Client: How can a small helical binder cover exposed hydrophobic side chains on a Rieske domain-containing protein from Paenibacillaceae while also satisfying the polar groups among them?

Target: METGRFITVGNENDFLSQLGRVVQLGDREIAVFRTSDHQWFALDNQSPHPKGGPLSEAIVSGHYIYDPLYDWKIELSTGLVQAPDQGQVRVYPIRAVDGRVEVGV

Starting binder, 66 residues: MKLSVEEALSFFFSLFDYLFKKKRKVIKSKKELFELWRELRKIVEENKDGEEIYIKISEKIIKFLQ

The two are predicted to dock like this:
């Protein structure tokens, strides 16, 4: 159950389609993605790979991202790493309201 | 007639997605595609003019396909 609130992280025009962007949410970095079909996704900006690394520079294809360091395929809606790899990235609620982009905590 | 940033990117992302989804070993490696992606991100981040973005991205893609 989401019990927090939505926090404005930027304007809709700050986020280009297909190009992930890092925003700050408290002491966390969040990678925000906007897909070509106009859907919004927010995930922790840290690869679930043991060596870590940022996700914001990932290649977006459909509703998946591909980790630029390890080529792990991650489903944007769930944060689940796709087979044959394993792992999960925390995902956050996100919405665009009146030209603002808001992430749920 | 001015070309918007979004119009410039629409063409690029369609072409990139085609290259990325096609079996890369036939054309280009995954590493080369990630490097192209990073270069194109930099062009978009450094420029605010859609026509300039389109020209610079087109030059990179043409060179990449040679």

Consultant: Covering a polar group costs it its water, so it generally needs a new partner. The binder starts with two helices against the target's strands and loops. All structures and binding changes here come from a prediction model, with nothing measured.

Client: The opening round is W37Y/R38K/R41L. In helix 2, W37 packs on target Q18, L19 and I59 and hydrogen-bonds to the E57 and A58 backbone. R38 grazes target E57, while R41 touches L19 and E57 and bonds to the G20 backbone.

Consultant: A predicted loss, with no reliable placement of the binder. Leucine cannot replace arginine's hydrogen bonding, which may contribute.

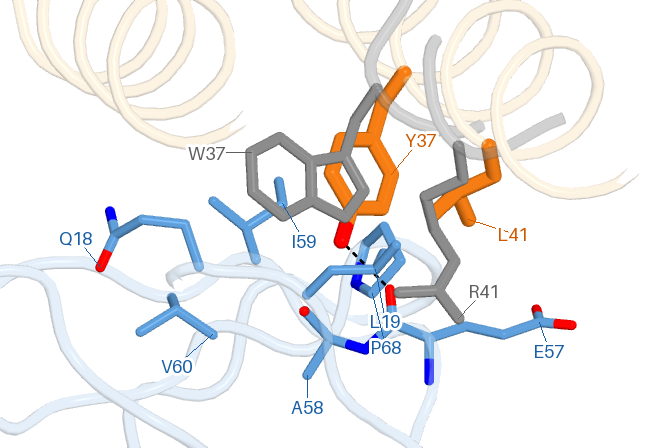
W37Y and R41L near target L19, E57 and I59, with old side chains gray, new ones orange and target residues blue. Dashes in these pictures mark polar contacts in a single prediction; the text follows the consensus of the predictions, so the two can differ.

Client: What about F13I/F20L/R41T? In helix 1, F13 rests on target Q18 and L19, and F20 on I59, S61 and Y66.

Consultant: This also gives a predicted loss and an uncertain pose. All three side chains shrink, perhaps covering too little surface.

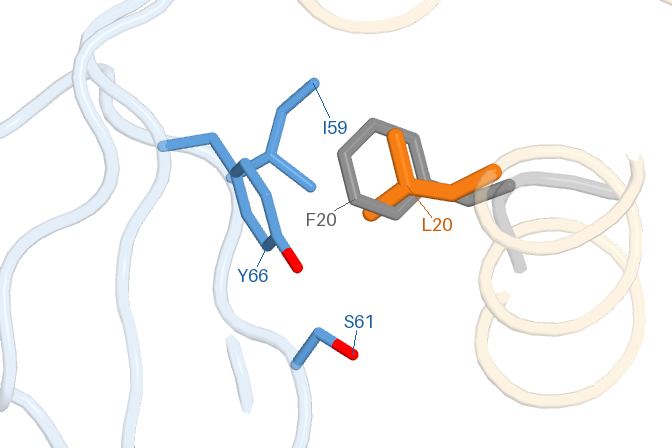
F20L beside target I59, S61 and Y66.

Client: And L9V/F20W/F34Y? L9 touches target L16, and F34 lies against I59, Y66, D67, P68 and D71.

Consultant: A predicted gain makes this the best design so far. V9 keeps target L16, and W20 covers I59 and Y66. Y34 adds hydrogen bonds to target D71 and the Y66 and D67 backbone. A ring with a polar tip plausibly suits that mixed patch, though credit is shared.

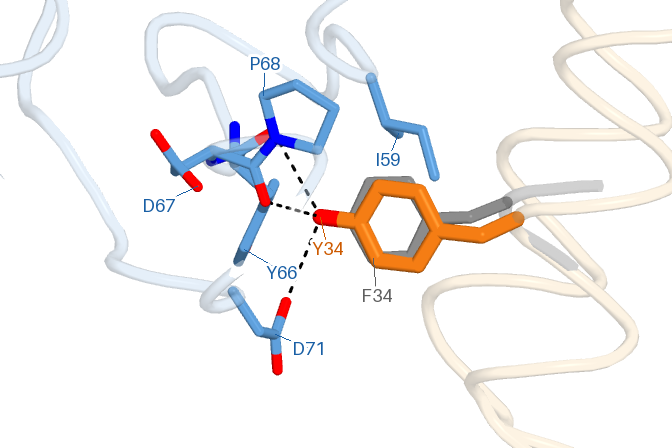
F34Y among target I59, Y66, D67, P68 and D71.

Client: On that design, how does R41H/V44W fare? Both old residues touch target L19, and R41 also reaches E57 and now the S56 backbone.

Consultant: It brings a predicted loss, without a dependable pose. Histidine may be too short, or tryptophan too bulky.

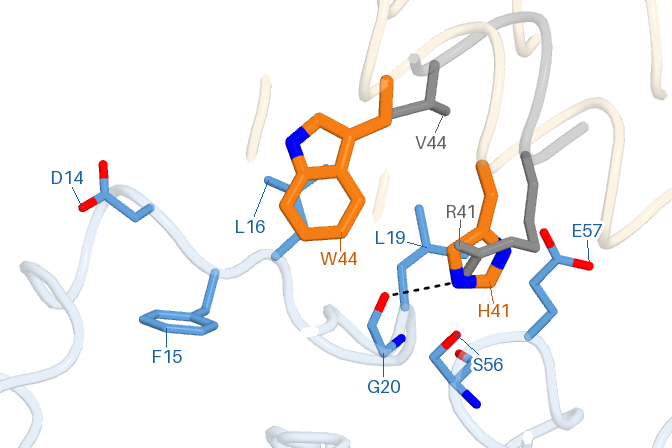
R41H and V44W near target L19, S56 and E57.

Client: Then E6Q/R41K, where E6 forms a salt bridge with target R34?

Consultant: Predicted binding is essentially unchanged, so neither is adopted. Q6 touches target L16 and bonds to the F15 backbone, while K41 keeps only L19. The salt bridge seems dispensable, and lysine tolerable here.

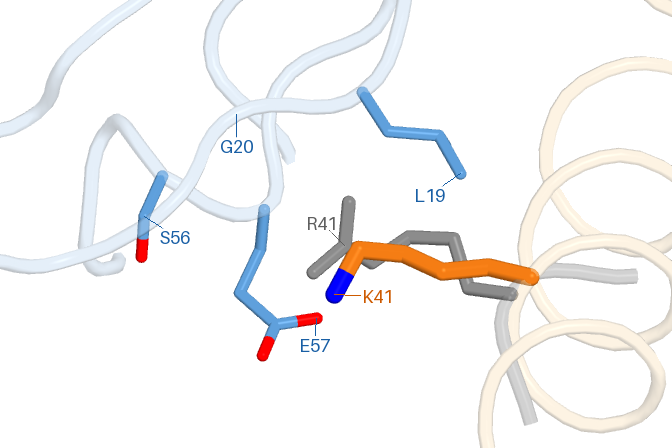
R41K near target L19, S56 and E57.

Client: E6P/W37H changes that same glutamate. W37 currently packs on target A58 and I59 and bonds to the E57 backbone.

Consultant: The predicted gain is large, and both mutations stay. P6 packs on target L16, and H37 on I59. Elsewhere, binder S14 and D17 gain hydrogen bonds to target Q18. Proline is often tolerated near a helix's start, and the smaller ring may let helix 1 settle against Q18, but neither mutation is isolated.

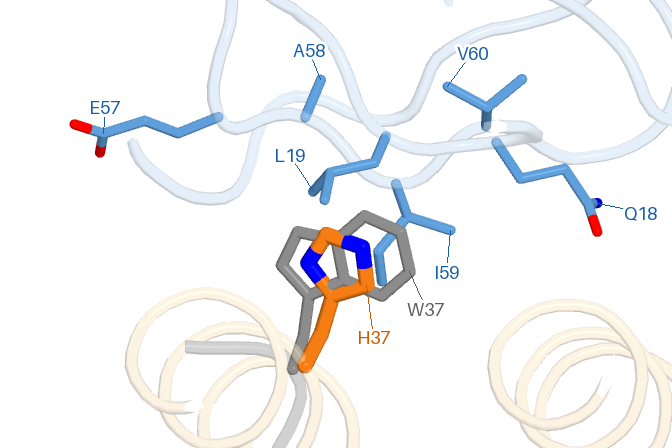
W37H near target Q18, E57, A58 and I59.

Client: Next is D17S/R41A. D17 hydrogen-bonds to target Q18 and S61, and R41 now forms a salt bridge with E57 while packing on L19.

Consultant: A large predicted loss, and the model cannot place the binder confidently. Shortening both probably weakens a polar anchor on each helix.

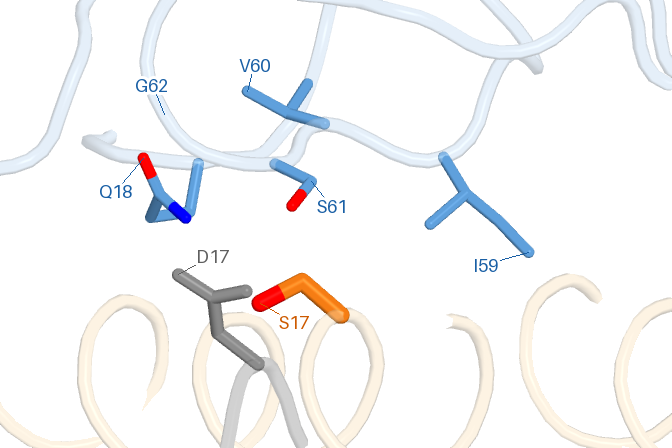
D17S near target Q18 and S61.

Client: What of S10E/K25D/E52I? S10 brushes target S17, while K25 in a loop and E52 in helix 3 make no lasting contact.

Consultant: They produce a large predicted loss. None of the new residues touches the target steadily, yet binder S14 and D17 lose their bonds to Q18. The contacts do not reveal why.

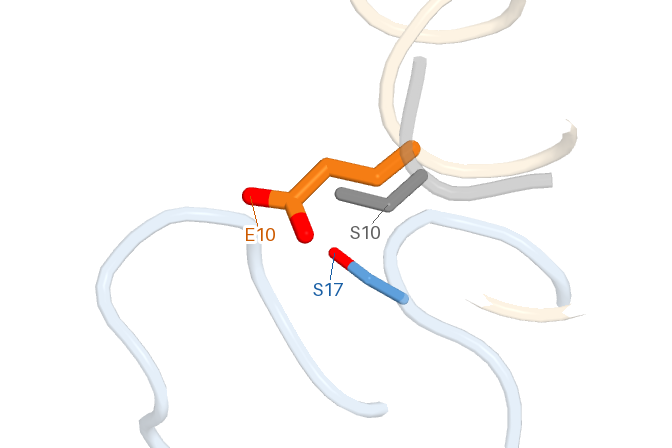
S10E beside target S17.

Client: How about F13Q/D17N/R41M? These replace the ring on target Q18 and L19, the partner of Q18 and S61, and the partner of E57.

Consultant: Again the predicted loss is large, with no trustworthy pose. An aromatic surface and two charges disappear together, and any could matter.

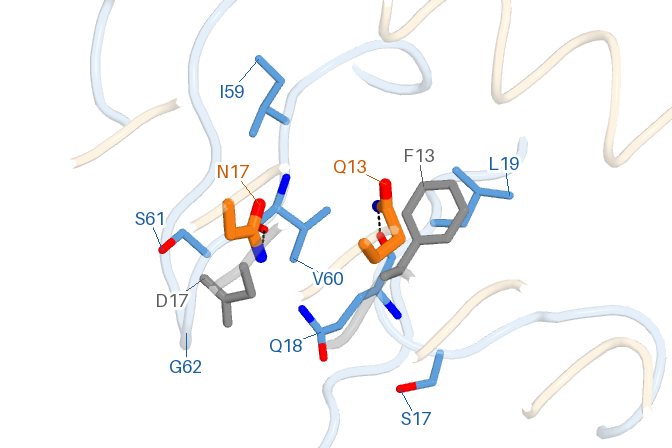
D17N and F13Q near target Q18, L19 and S61.

Client: And V9L/S14T/R41Q? V9 packs on target L16 and L19, S14 bonds to Q18, and R41 pairs with E57.

Consultant: The result is a large predicted loss. T14 only skims target Q18, and Q41 bonds to the G20 and S56 backbone without a salt bridge. L9 keeps target L16, but binder V5 and P6 lose it, suggesting that the bigger residue displaces the start of the helix.

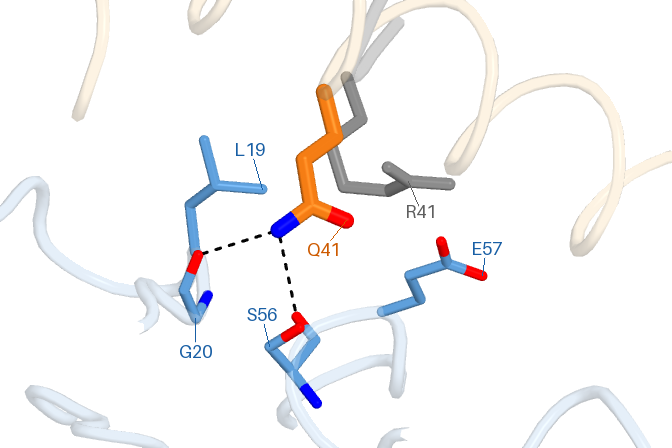
R41Q near target L19, G20, S56 and E57.

Client: K30R/Y34D alters K30, which forms a salt bridge with target D71, and Y34, which bonds to D71 and covers I59 through P68's patch.

Consultant: That is a large predicted loss, leaving the pose unresolved. Arginine keeps the charge, so I suspect aspartate, which removes the ring and puts an acid near target D67 and D71.

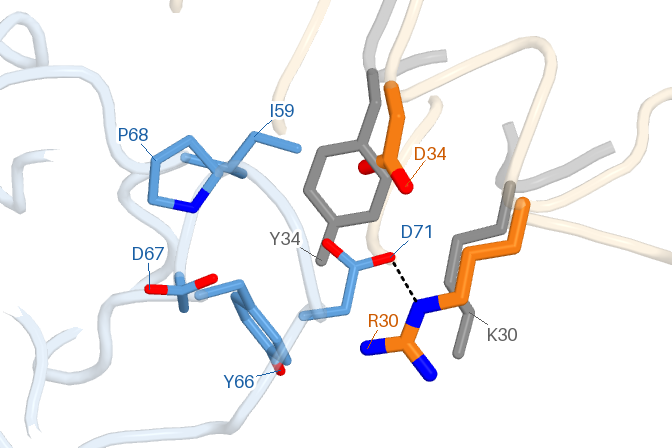
Y34D and K30R near target Y66, D67, P68 and D71.

Client: What happens with S10E/F16L/K21H? F16 packs on target I59, while S10 and K21 lightly touch S17 and S61 respectively.

Consultant: A large predicted loss follows. E10 packs on target S17 and H21 bonds to Y66, but L16 of the binder hardly reaches I59. Binder D17 and the S14 backbone lose target Q18, and Y34 loses Y66. The new contacts apparently cannot compensate.

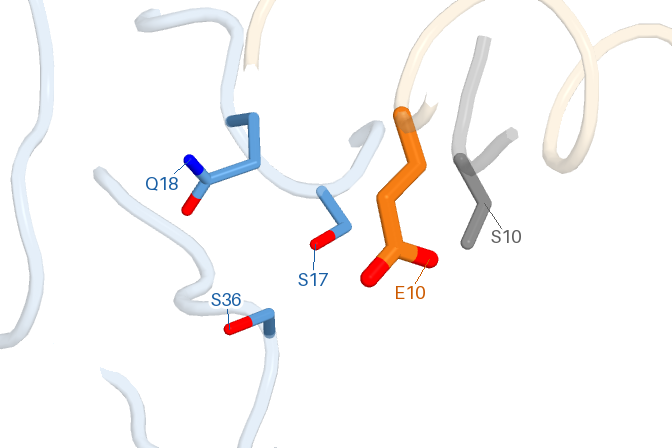
S10E near target S17, Q18 and S36.

Client: And F16Y/K30Q/H37Y? F16 and H37 both rest on target I59, and K30 pairs with D71.

Consultant: This too is a large predicted loss. Binder Y16 keeps target I59, and Q30 trades the salt bridge for a hydrogen bond. Y37 bonds to the target's Q18 and A58 backbone, while binder S14 and D17 lose Q18. The larger ring may alter how helix 1 sits.

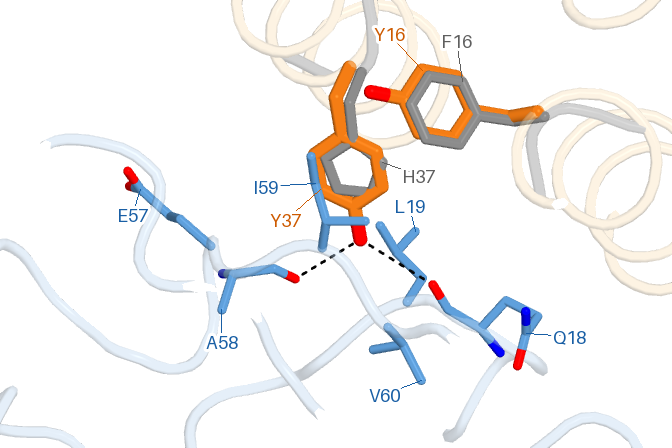
H37Y and F16Y near target Q18, A58 and I59.

Client: P6K/Y34F/H37W restores two starting residues. At present P6 touches target L16, Y34 bonds to D71, and H37 touches I59.

Consultant: The model gives a large predicted loss. K6 bonds to target N13 but approaches the like-charged R34. F34 keeps the packing without the hydrogen bond. W37 regains the target's E57 backbone, and the bonds from helix 1 to Q18 vanish again, consistent with a large ring interfering.

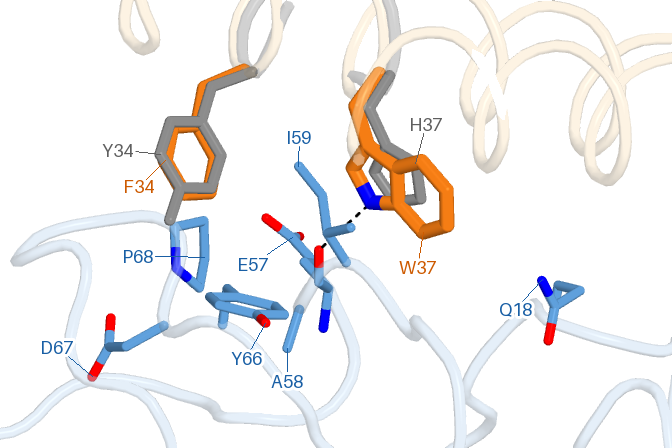
Y34F and H37W near target E57, I59, Y66 and P68.

Client: What about V9F/S14N, changing the valine on target L16 and L19 and the serine bonded to Q18?

Consultant: There is a large predicted loss. F9 retains target L16, but binder V5 loses it. N14 only grazes target Q18 and S36, and binder F13 and D17 lose Q18. As with leucine, extra bulk at position 9 may shift the helix.

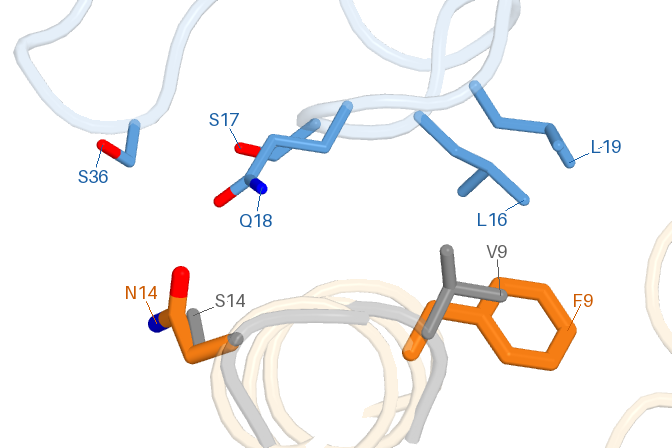
V9F and S14N near target L16, Q18, L19 and S36.

Client: Then F11I/K21Q/E32K? F11 and E32 have no stable target contact, and K21 just brushes S61.

Consultant: A predicted gain, so this becomes the best design so far. I11 and K32 remain out of contact, and Q21 still brushes target S61. Binder R24 now packs on target Y66, although near the positive K73, and S14 keeps only its backbone bond to Q18. The contacts offer no clear explanation.

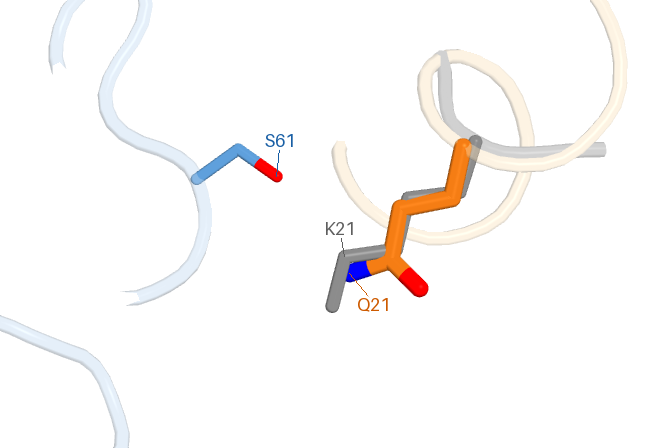
K21Q beside target S61.

Client: From there, L3I/S14N/E35K? L3 and E35 make no regular contact, and the S14 backbone bonds to target Q18.

Consultant: The prediction stays about level, and these are not carried forward. I3 and K35 stay clear of the target, and N14 preserves the backbone bond. That tolerance points toward V9F in the earlier pair, though the background differs.

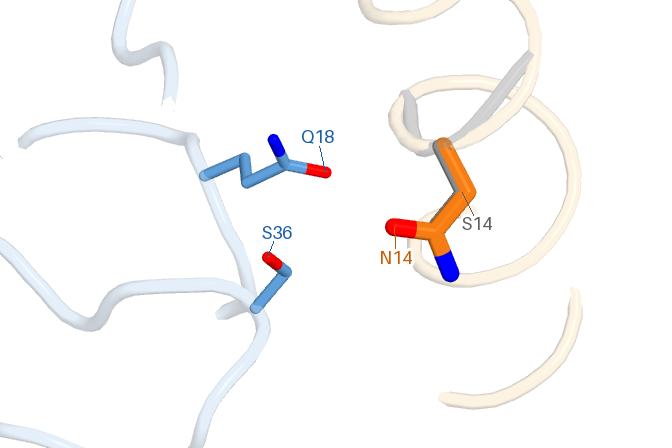
S14N near target Q18 and S36.

Client: And S10E/H37Q/R41K? S10 grazes target S17, H37 packs on I59, and R41 meets L19 and E57.

Consultant: It comes out as a large predicted loss. E10 has no steady contact, Q37 keeps target I59 and bonds to the A58 backbone, and K41 retains the salt bridge. Binder S14 loses its bond to target Q18. Every S10E variant loses that bond, which casts suspicion on glutamate without isolating it.

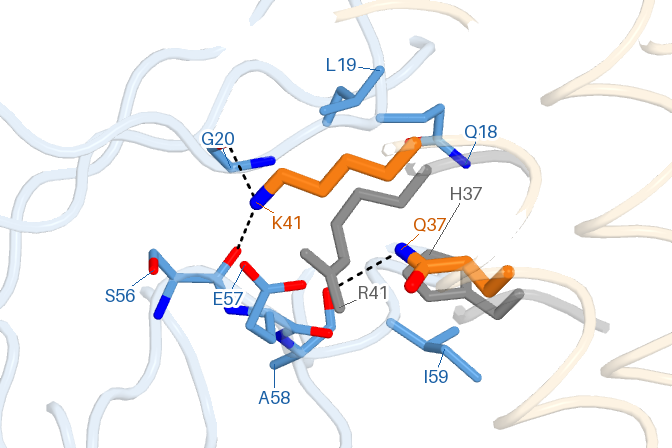
R41K and H37Q near target L19, E57, A58 and I59.

Client: Which design is best overall?

Consultant: The one carrying E6P/L9V/F11I/F20W/K21Q/E32K/F34Y/W37H, a large predicted gain over the start, with a confidently modelled interface.

Final binder: MKLSVPEAVSIFFSLFDYLWQKKRKVIKSKKKLYELHRELRKIVEENKDGEEIYIKISEKIIKFLQ

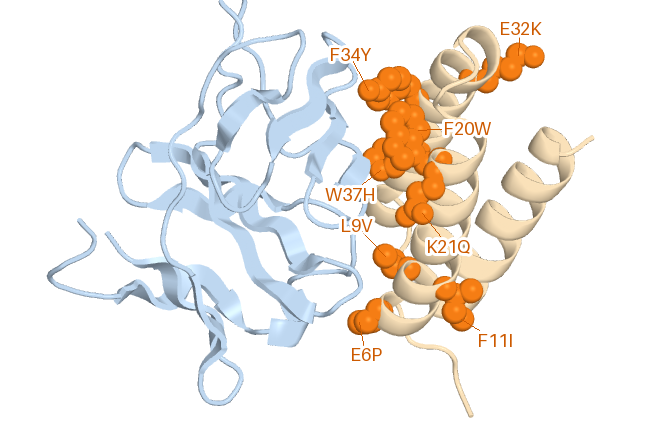
The whole final complex, with the target pale blue, the binder pale orange and side chains that differ from the start as orange spheres.

Client: So what does this target want from a binder?

Consultant: The predictions favor small nonpolar residues, binder V5, P6 and V9, against target L16. They favor rings across the middle: binder F13 on target Q18 and L19, F16 and the compact H37 on I59, and W20 on I59 and Y66. Binder Y34 suits the patch around target P68, with a hydroxyl for D71.

Around that packing, they favor binder D17 bonding to target Q18 and S61, with the S14 backbone also holding Q18. Long positive side chains, binder K30 and R41, meet target D71 and E57, and V44 helps cover L19.

They disfavor bulk at binder position 9, glutamate at 10, an acid at 34, large rings at 37 and neutral replacements at 41, although each comes with other mutations. Above all, new local contacts repeatedly accompany predicted losses when helix 1 gives up its hydrogen bonds to target Q18.